# Reading a nanobody interface with an Enterococcus SH3b domain-containing protein

Our target is an SH3b domain-containing protein from Enterococcus, possibly just one domain of it: MSKTNTPSRPLLKGENLPNKGTYKFTVATNVRTKPGLGHSVVAVYHSGDTITYIGKVIADGYVWLKYISGSGKVRYVAVV

Our starting binder is this nanobody: EVQLVESGGGLVQPGGSLTLSCAASGFTIRGNGAAWYRQAPGKKRELVAGITSDGEAYYMDSVKGRFTISRDNAKNSVYLQMNSLRAEDTAVYYCATSSGGTEGGFNVWGQGTLVTVSS

The site is mostly strands, including target residues Val42 to Tyr45, Ile51 to Ile54 and Lys66 to Ser69, plus a loop at Gly70 and Ser71. All three of the nanobody's binding loops reach it. CDR1 hydrogen-bonds to target Gly70, CDR2 lies over Ile68, and CDR3 stretches from Gly70 to Tyr45 and Arg75. The framework meets target Thr52 and Lys20.

Numbering runs sequentially along each chain, without an antibody scheme. Every structure and effect on binding here is a computed estimate, plausible perhaps, but never measured. Each step modifies the running best and is compared with it.

## Step 1: Gly31Tyr

We begin in CDR1 with Gly31Tyr, which is computed to be neutral. Glycine only grazes target Ser71, and tyrosine merely brushes Gly70 through Gly72. The ring finds no real partner, so we keep the starting design.

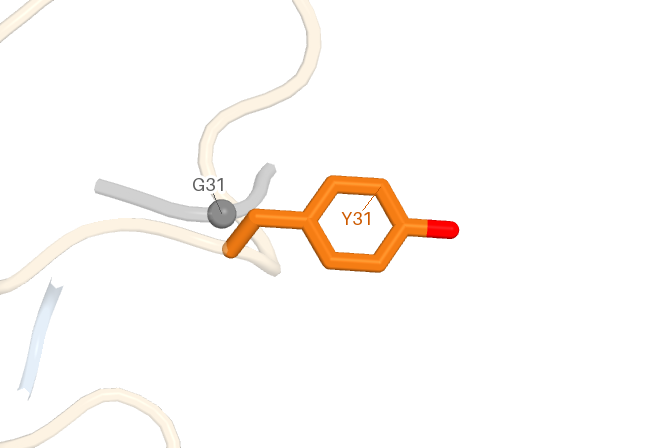
Gly31Tyr, with the old side chain gray and the new one orange; target residues, blue in close-ups, are too distant to appear here. Each close-up shows one of several predicted models, with close polar atoms joined by dashes; some don't hold up in repeat predictions, and the text doesn't count them.

## Step 2: Gly101Leu+Glu103Val

In CDR3, Gly101Leu+Glu103Val underperforms badly in silico. Gly101 hardly meets the target, but Glu103 forms a salt bridge with target Arg75 and hydrogen bonds with Ser69 and Ser71. A valine side chain can do neither. The variant cannot be placed reliably, and although the lost glutamate is a natural suspect, we cannot separate the mutations.

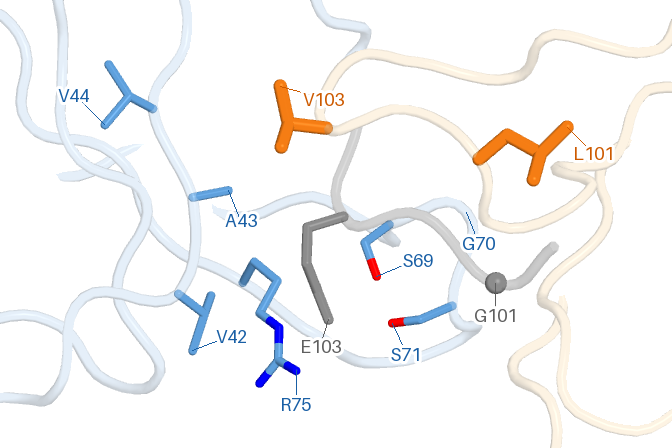
Gly101Leu+Glu103Val laid onto the earlier pose, near target Val42, Ser69, Ser71 and Arg75.

## Step 3: Gly104Lys

With Gly104Lys, also in CDR3, the nanobody is predicted to bind more tightly. Lysine retains glycine's backbone hydrogen bond with target Gly70, adds one to the backbone of Val44, and rests against Tyr45. A long chain with a polar tip suits such a spot, apparently outweighing contacts lost by binder Tyr58 and Glu103. We carry Lys104 forward.

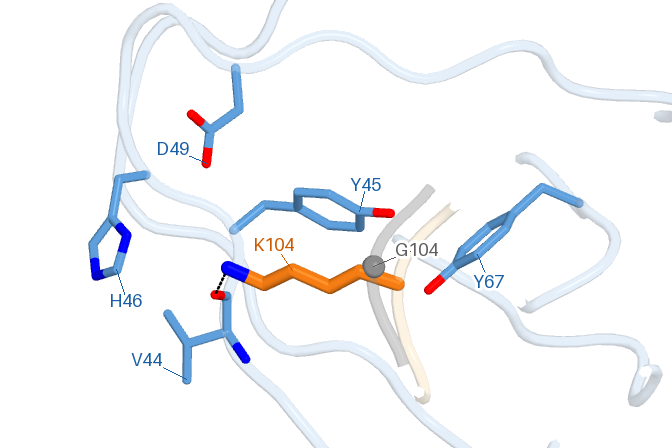
Gly104Lys beside target Val44, Tyr45 and Asp49.

## Step 4: Gly105Gln

Next door, Gly105Gln is computed to be favorable. Glycine offers only a backbone hydrogen bond to target Tyr45. Glutamine keeps it, settles against target Ile51, Thr52 and Tyr67, and hydrogen-bonds to the Thr52 side chain and the backbones of Thr52 and Ile68. Its amide both donates and accepts hydrogen bonds, which probably explains the fit. Binder Tyr37 also gains a hydrogen bond to target Thr52, and Gln105 joins the running best.

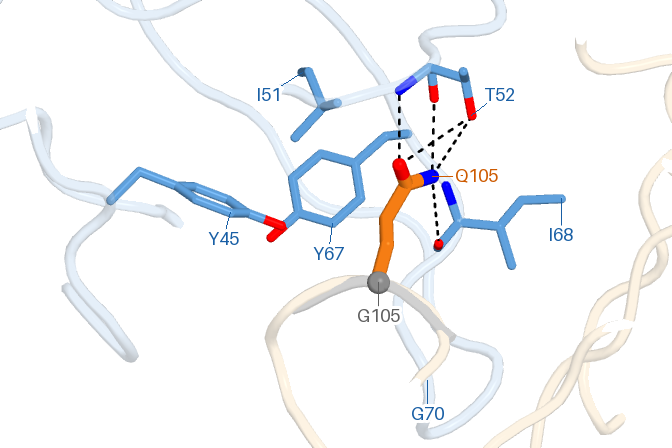
Gly105Gln among target Tyr45, Ile51, Thr52, Tyr67 and Ile68.

## Step 5: Tyr58His

Moving to CDR2, Tyr58His is predicted to bind more weakly. Tyrosine spreads across target Ile54, Lys66 and Ile68, while histidine reaches only the isoleucines. The smaller, more polar ring seems a poorer cover for this largely hydrophobic patch, so tyrosine stays.

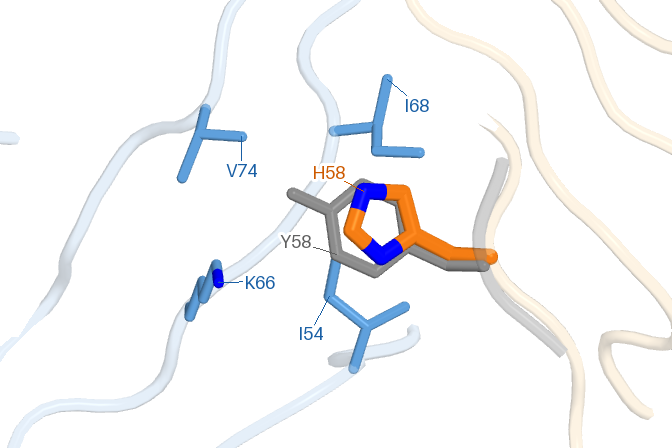
Tyr58His facing target Ile54, Lys66, Ile68 and Val74.

## Step 6: Ile51Pro

Ile51Pro, in the binder's CDR2, is computed to be strongly unfavorable. Neither residue makes much target contact. Elsewhere, binder Thr102 gains a hydrogen bond, but binder Gly33 loses its bond to target Gly70, and binder Tyr37 lets go of target Thr52. Proline restricts the backbone and lacks an amide hydrogen, so it may distort the structure supporting those contacts.

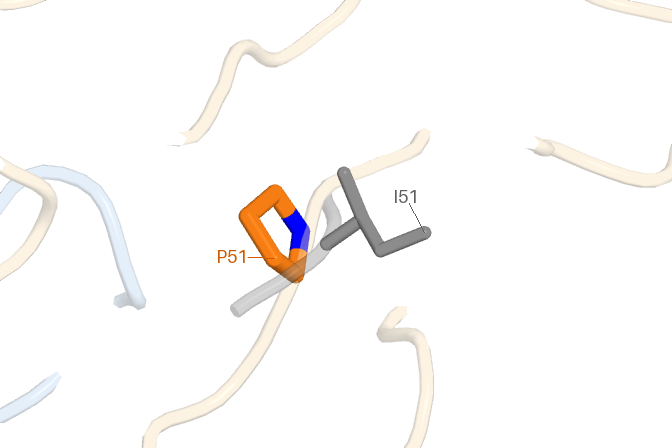
Ile51Pro, with the old binder laid onto the new pose and no target residue near enough to draw.

## Step 7: Gly50Ile

Gly50Ile, at the start of CDR2, underperforms in silico. Glycine scarcely reaches target Ile68, whereas isoleucine presses against it. Binder Tyr59 gains a hydrogen bond to target Lys20, while binder Ser53 loses one to target Gly72. These contacts do not clearly explain the result, though crowding is possible.

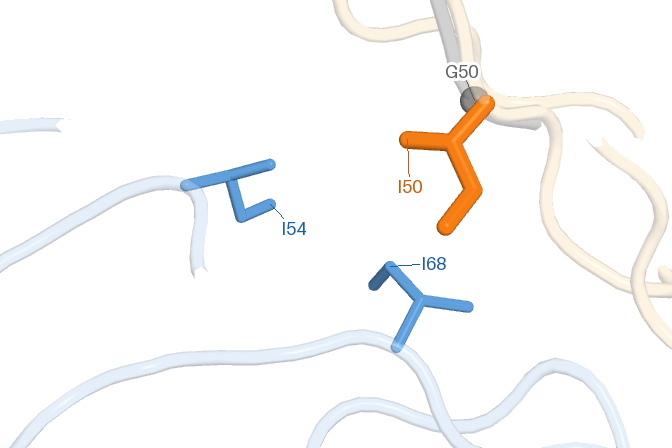
Gly50Ile next to target Ile54 and Ile68.

## Step 8: Gly31Ser+Phe106Gln

Much weaker binding is predicted for Gly31Ser+Phe106Gln. Position 31 remains marginal. In CDR3, Phe106 lies against target Ile68 and Gly70, where glutamine finds no lasting contact, and binder Tyr37 and Ser53 lose hydrogen bonds too. Removing the hydrophobic ring is the likelier cause, though it is not tested alone.

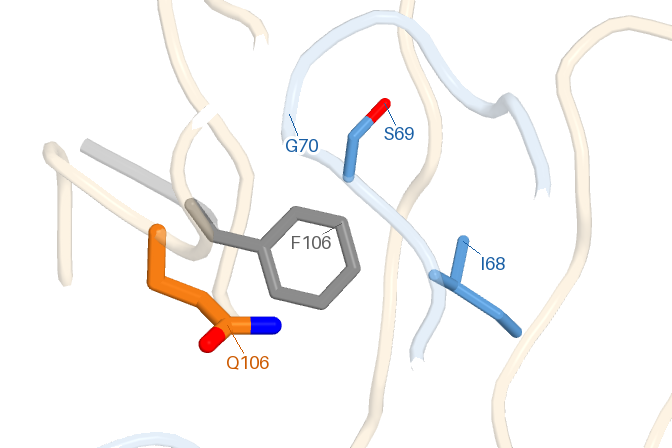
Phe106Gln with target Ile68, Ser69 and Gly70.

## Step 9: Lys104His

Lys104His performs about as well as the running best in silico. By now, this CDR3 lysine also forms a salt bridge with target Asp49. Histidine gives that up but preserves the Tyr45 contact and the hydrogen bonds to Val44 and Gly70, suggesting that the salt bridge is dispensable. We stay with lysine.

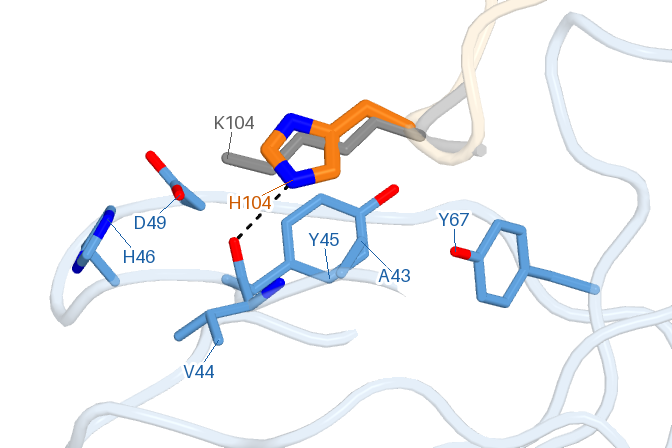
Lys104His near target Val44, Tyr45 and Asp49.

## Step 10: Asn32Ser+Ser53Gly

Asn32Ser+Ser53Gly, spanning CDR1 and CDR2, outperforms the running best in silico. Residue 32 skims the target loop either way. Gly53 keeps the backbone hydrogen bond with target Gly72 but sheds serine's other contacts there, and binder Glu103 gains a hydrogen bond to target Ser71. Smaller residues may let the loops settle, but the contacts give no clear explanation. Both mutations go forward and share the credit.

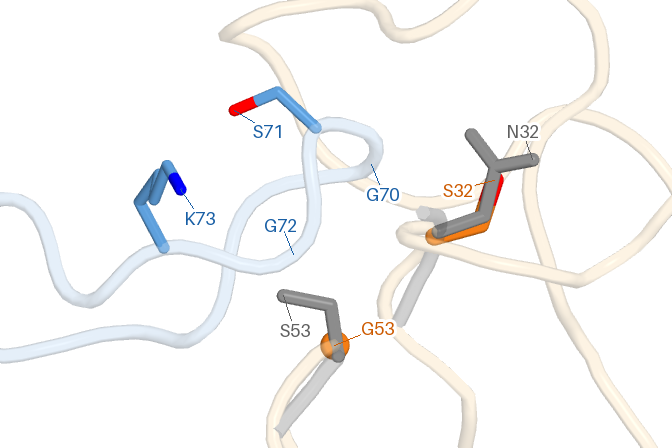
Asn32Ser+Ser53Gly around target Gly70 through Lys73.

## Step 11: Tyr58Asn+Ser98Pro

Tyr58Asn+Ser98Pro is computed to be highly unfavorable. Tyr58 now covers target Ile54, Lys66, Ile68 and Val74 and hydrogen-bonds to Lys66, while CDR3's Ser98 sits against target Gly70. The variant has no dependable placement. Losing the ring, constraining CDR3 with proline, or both could be responsible.

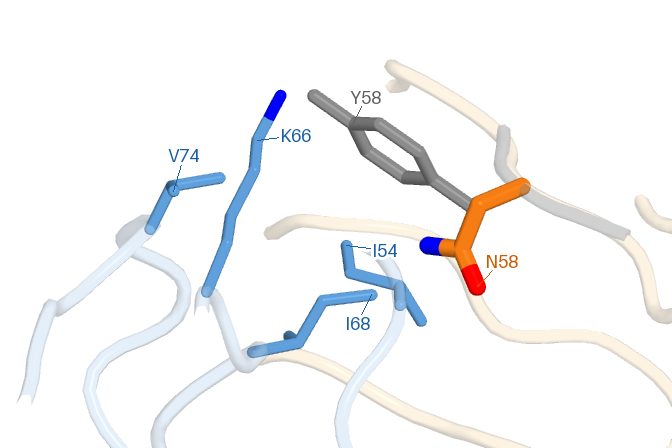
Tyr58Asn laid onto the earlier pose, with target Ile54, Lys66, Ile68 and Val74.

## Step 12: Ser32Ala+Gly50Leu

With Ser32Ala+Gly50Leu, the nanobody is predicted to bind far more weakly. Alanine, like serine, only skims the target loop, and leucine just grazes target Ile54 and Ile68. Despite some added CDR3 contacts, binder Tyr58 loses hold of target Lys66 and Val74. Bulk at position 50 may disturb CDR2, which would fit step 7, but alanine could contribute.

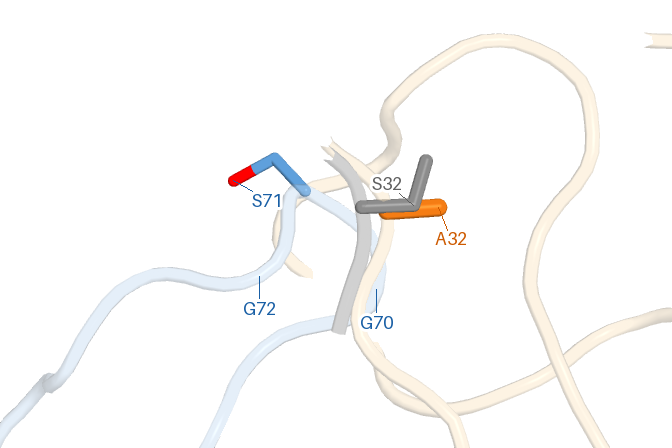
Ser32Ala alongside target Gly70, Ser71 and Gly72.

## Step 13: Gly101Asp+Lys104Asp

Back in CDR3, Gly101Asp+Lys104Asp underperforms by a wide margin in silico. Residue 101 stays peripheral. Asp104 retains the backbone bond to target Gly70 but loses Val44, Tyr45 and Asp49. Aspartate is short, and its charge may be repelled by target Asp49, although we cannot assign the whole effect to one position.

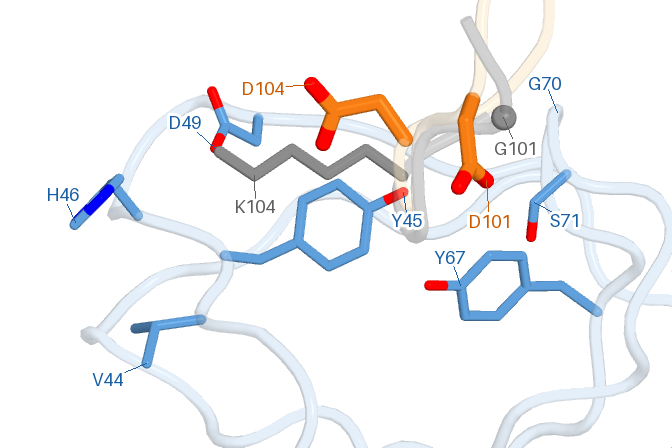
Gly101Asp+Lys104Asp with target Val44, Tyr45, Asp49, Gly70 and Ser71.

## Step 14: Gly31Glu

Gly31Glu leaves predicted binding essentially unchanged. Like glycine, glutamate at this CDR1 position makes only glancing contact with target Ser71 and Gly72, and its charge finds no partner. We keep glycine.

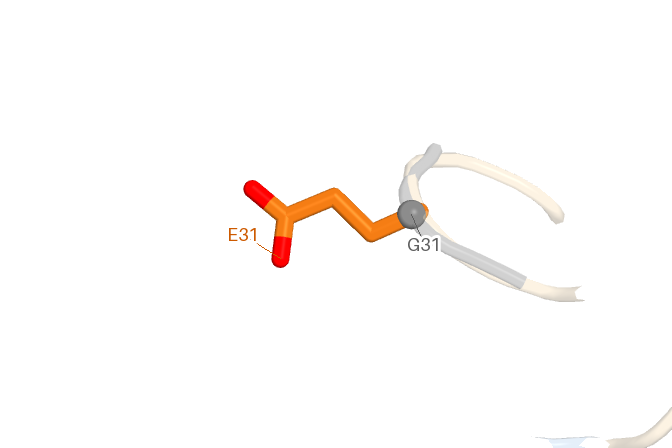
Gly31Glu, with no target residue close enough to show.

## Step 15: Gly31Asn

Gly31Asn is computed to make no real difference. The faint contacts with target Ser71 and Gly72 persist, and the amide adds no hydrogen bond to the target. This position probably tolerates variety because it lies at the rim. The running best stands.

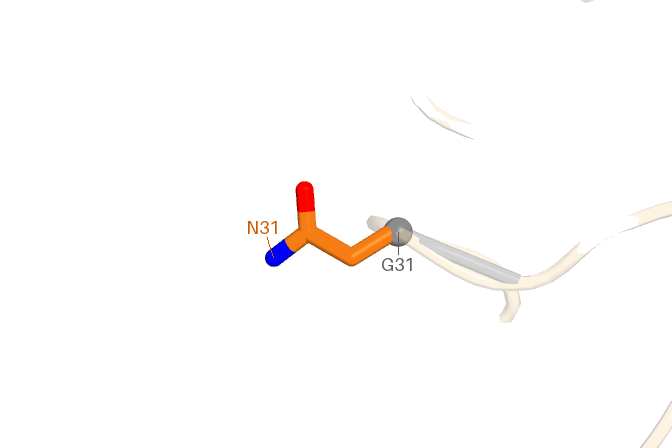
Gly31Asn, with the target too far away to be drawn.

## Step 16: Gly53Arg+Tyr58Asn

The CDR2 pair Gly53Arg+Tyr58Asn is predicted to bind more weakly. Arg53 leans on target Ser71, and its backbone bond moves there from Gly72. Asn58 holds none of tyrosine's contacts. The pose shifts: binder Tyr37 and Leu47 leave target Thr52, Leu47 moves onto target Ile54 and Ile68, and binder Glu46 pairs with target Lys20. The framework may be filling the patch that tyrosine vacates, but either mutation could drive this.

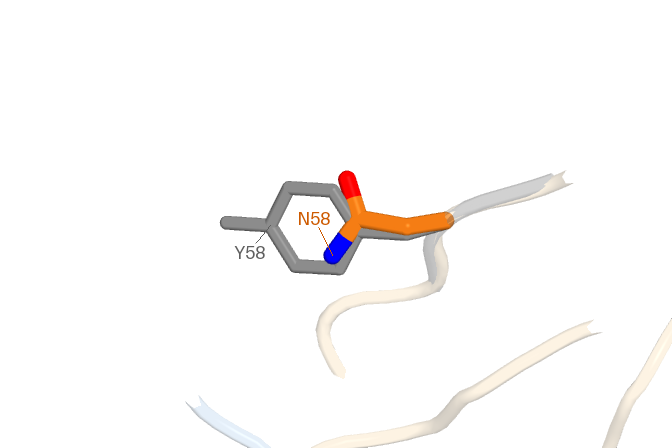
Tyr58Asn, with the old binder laid onto the new pose and no target residue within drawing range.

## Step 17: Gly50Gln+Glu103Lys

Gly50Gln+Glu103Lys underperforms severely in silico. Before the change, Gly50 scarcely meets target Ile68, while Glu103 pairs with target Arg75. Afterward, the pose is too uncertain to read. Lysine would bring like charges together, and glutamine adds bulk where isoleucine fares poorly, so both are plausible causes.

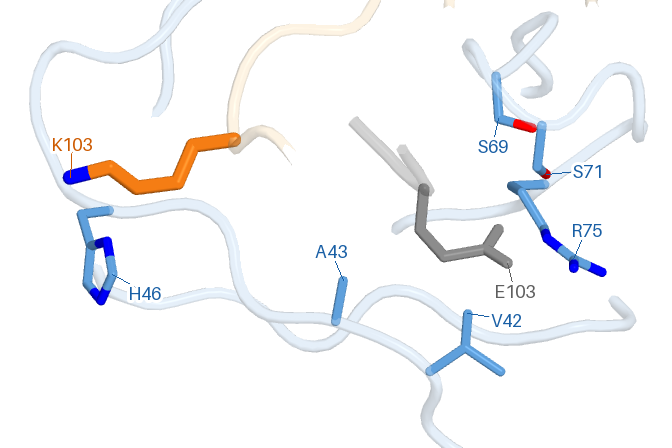
Glu103Lys laid onto the earlier pose, near target Val42, Ser71 and Arg75.

## Step 18: Ser98Leu

Ser98Leu, in CDR3, is computed to be very unfavorable. Serine fits closely against target Gly70, and with leucine no trustworthy arrangement emerges. Because this mutation comes alone, we can say that position 98 is sensitive, presumably because there is little room beside the target loop.

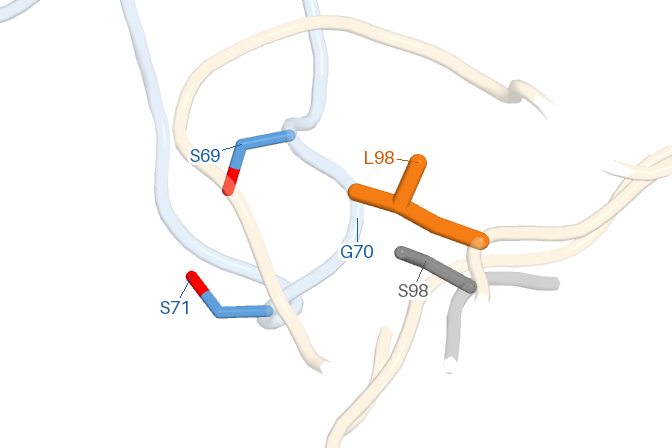
Ser98Leu beside target Ser69, Gly70 and Ser71.

## Step 19: Tyr58Pro

Weaker binding is predicted for Tyr58Pro in CDR2. Proline still touches target Ile54 and Ile68 but loses Val74 and Lys66, including the hydrogen bond. Binder Met60 also slips off target Lys20. As with histidine, partial coverage of this patch seems to fall short.

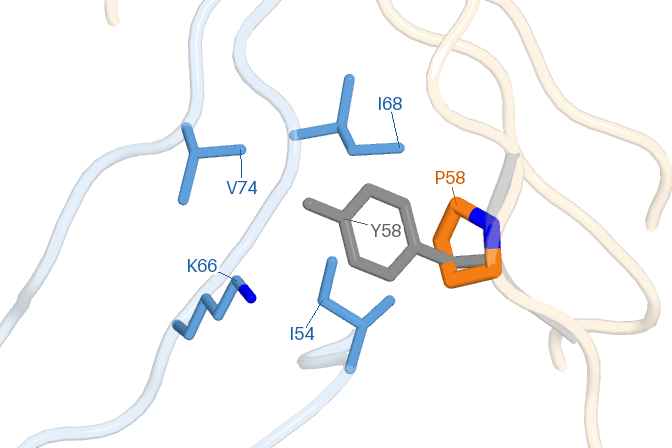
Tyr58Pro opposite target Ile54, Lys66, Ile68 and Val74.

## Asn32Ser+Ser53Gly+Gly104Lys+Gly105Gln

The best design overall carries the mutations from steps 3, 4 and 10. It far outperforms the start in silico, and its interface is predicted with confidence.

Here is its sequence: EVQLVESGGGLVQPGGSLTLSCAASGFTIRGSGAAWYRQAPGKKRELVAGITGDGEAYYMDSVKGRFTISRDNAKNSVYLQMNSLRAEDTAVYYCATSSGGTEKQFNVWGQGTLVTVSS

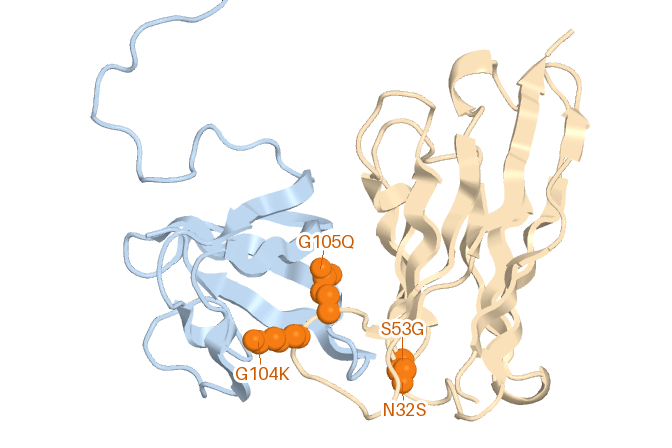
The whole final complex, with the target pale blue, the binder pale orange, and side chains that differ from the start as orange spheres.

So what does this target want from a binder? The predictions favor a close backbone embrace of target Gly70 through Gly72, made by binder residues 33, 53, 102 and 104. Small side chains suit the surroundings: serine at binder position 98, glycine at 50, and Ser32 with Gly53 as a pair.

In CDR3, they favor polar side chains with reach. Gln105 bonds to the target's strands, and lysine or histidine at 104 engages target Val44 and Tyr45. Glu103 complements target Arg75, though its evidence comes only from paired mutations. Around target Ile68, they favor aromatic cover from binder Tyr58 and probably Phe106. The framework completes the interface, with Tyr37 and Leu47 on target Thr52, and Met60 and Asp61 on target Lys20.

Binder position 31 appears largely indifferent. The predictions argue against bulk at 50 or 98, proline at 51, and smaller residues at 58. More tentatively, they warn against an acid at 104, losing the acid at 103, or trading the ring at 106 for a polar side chain.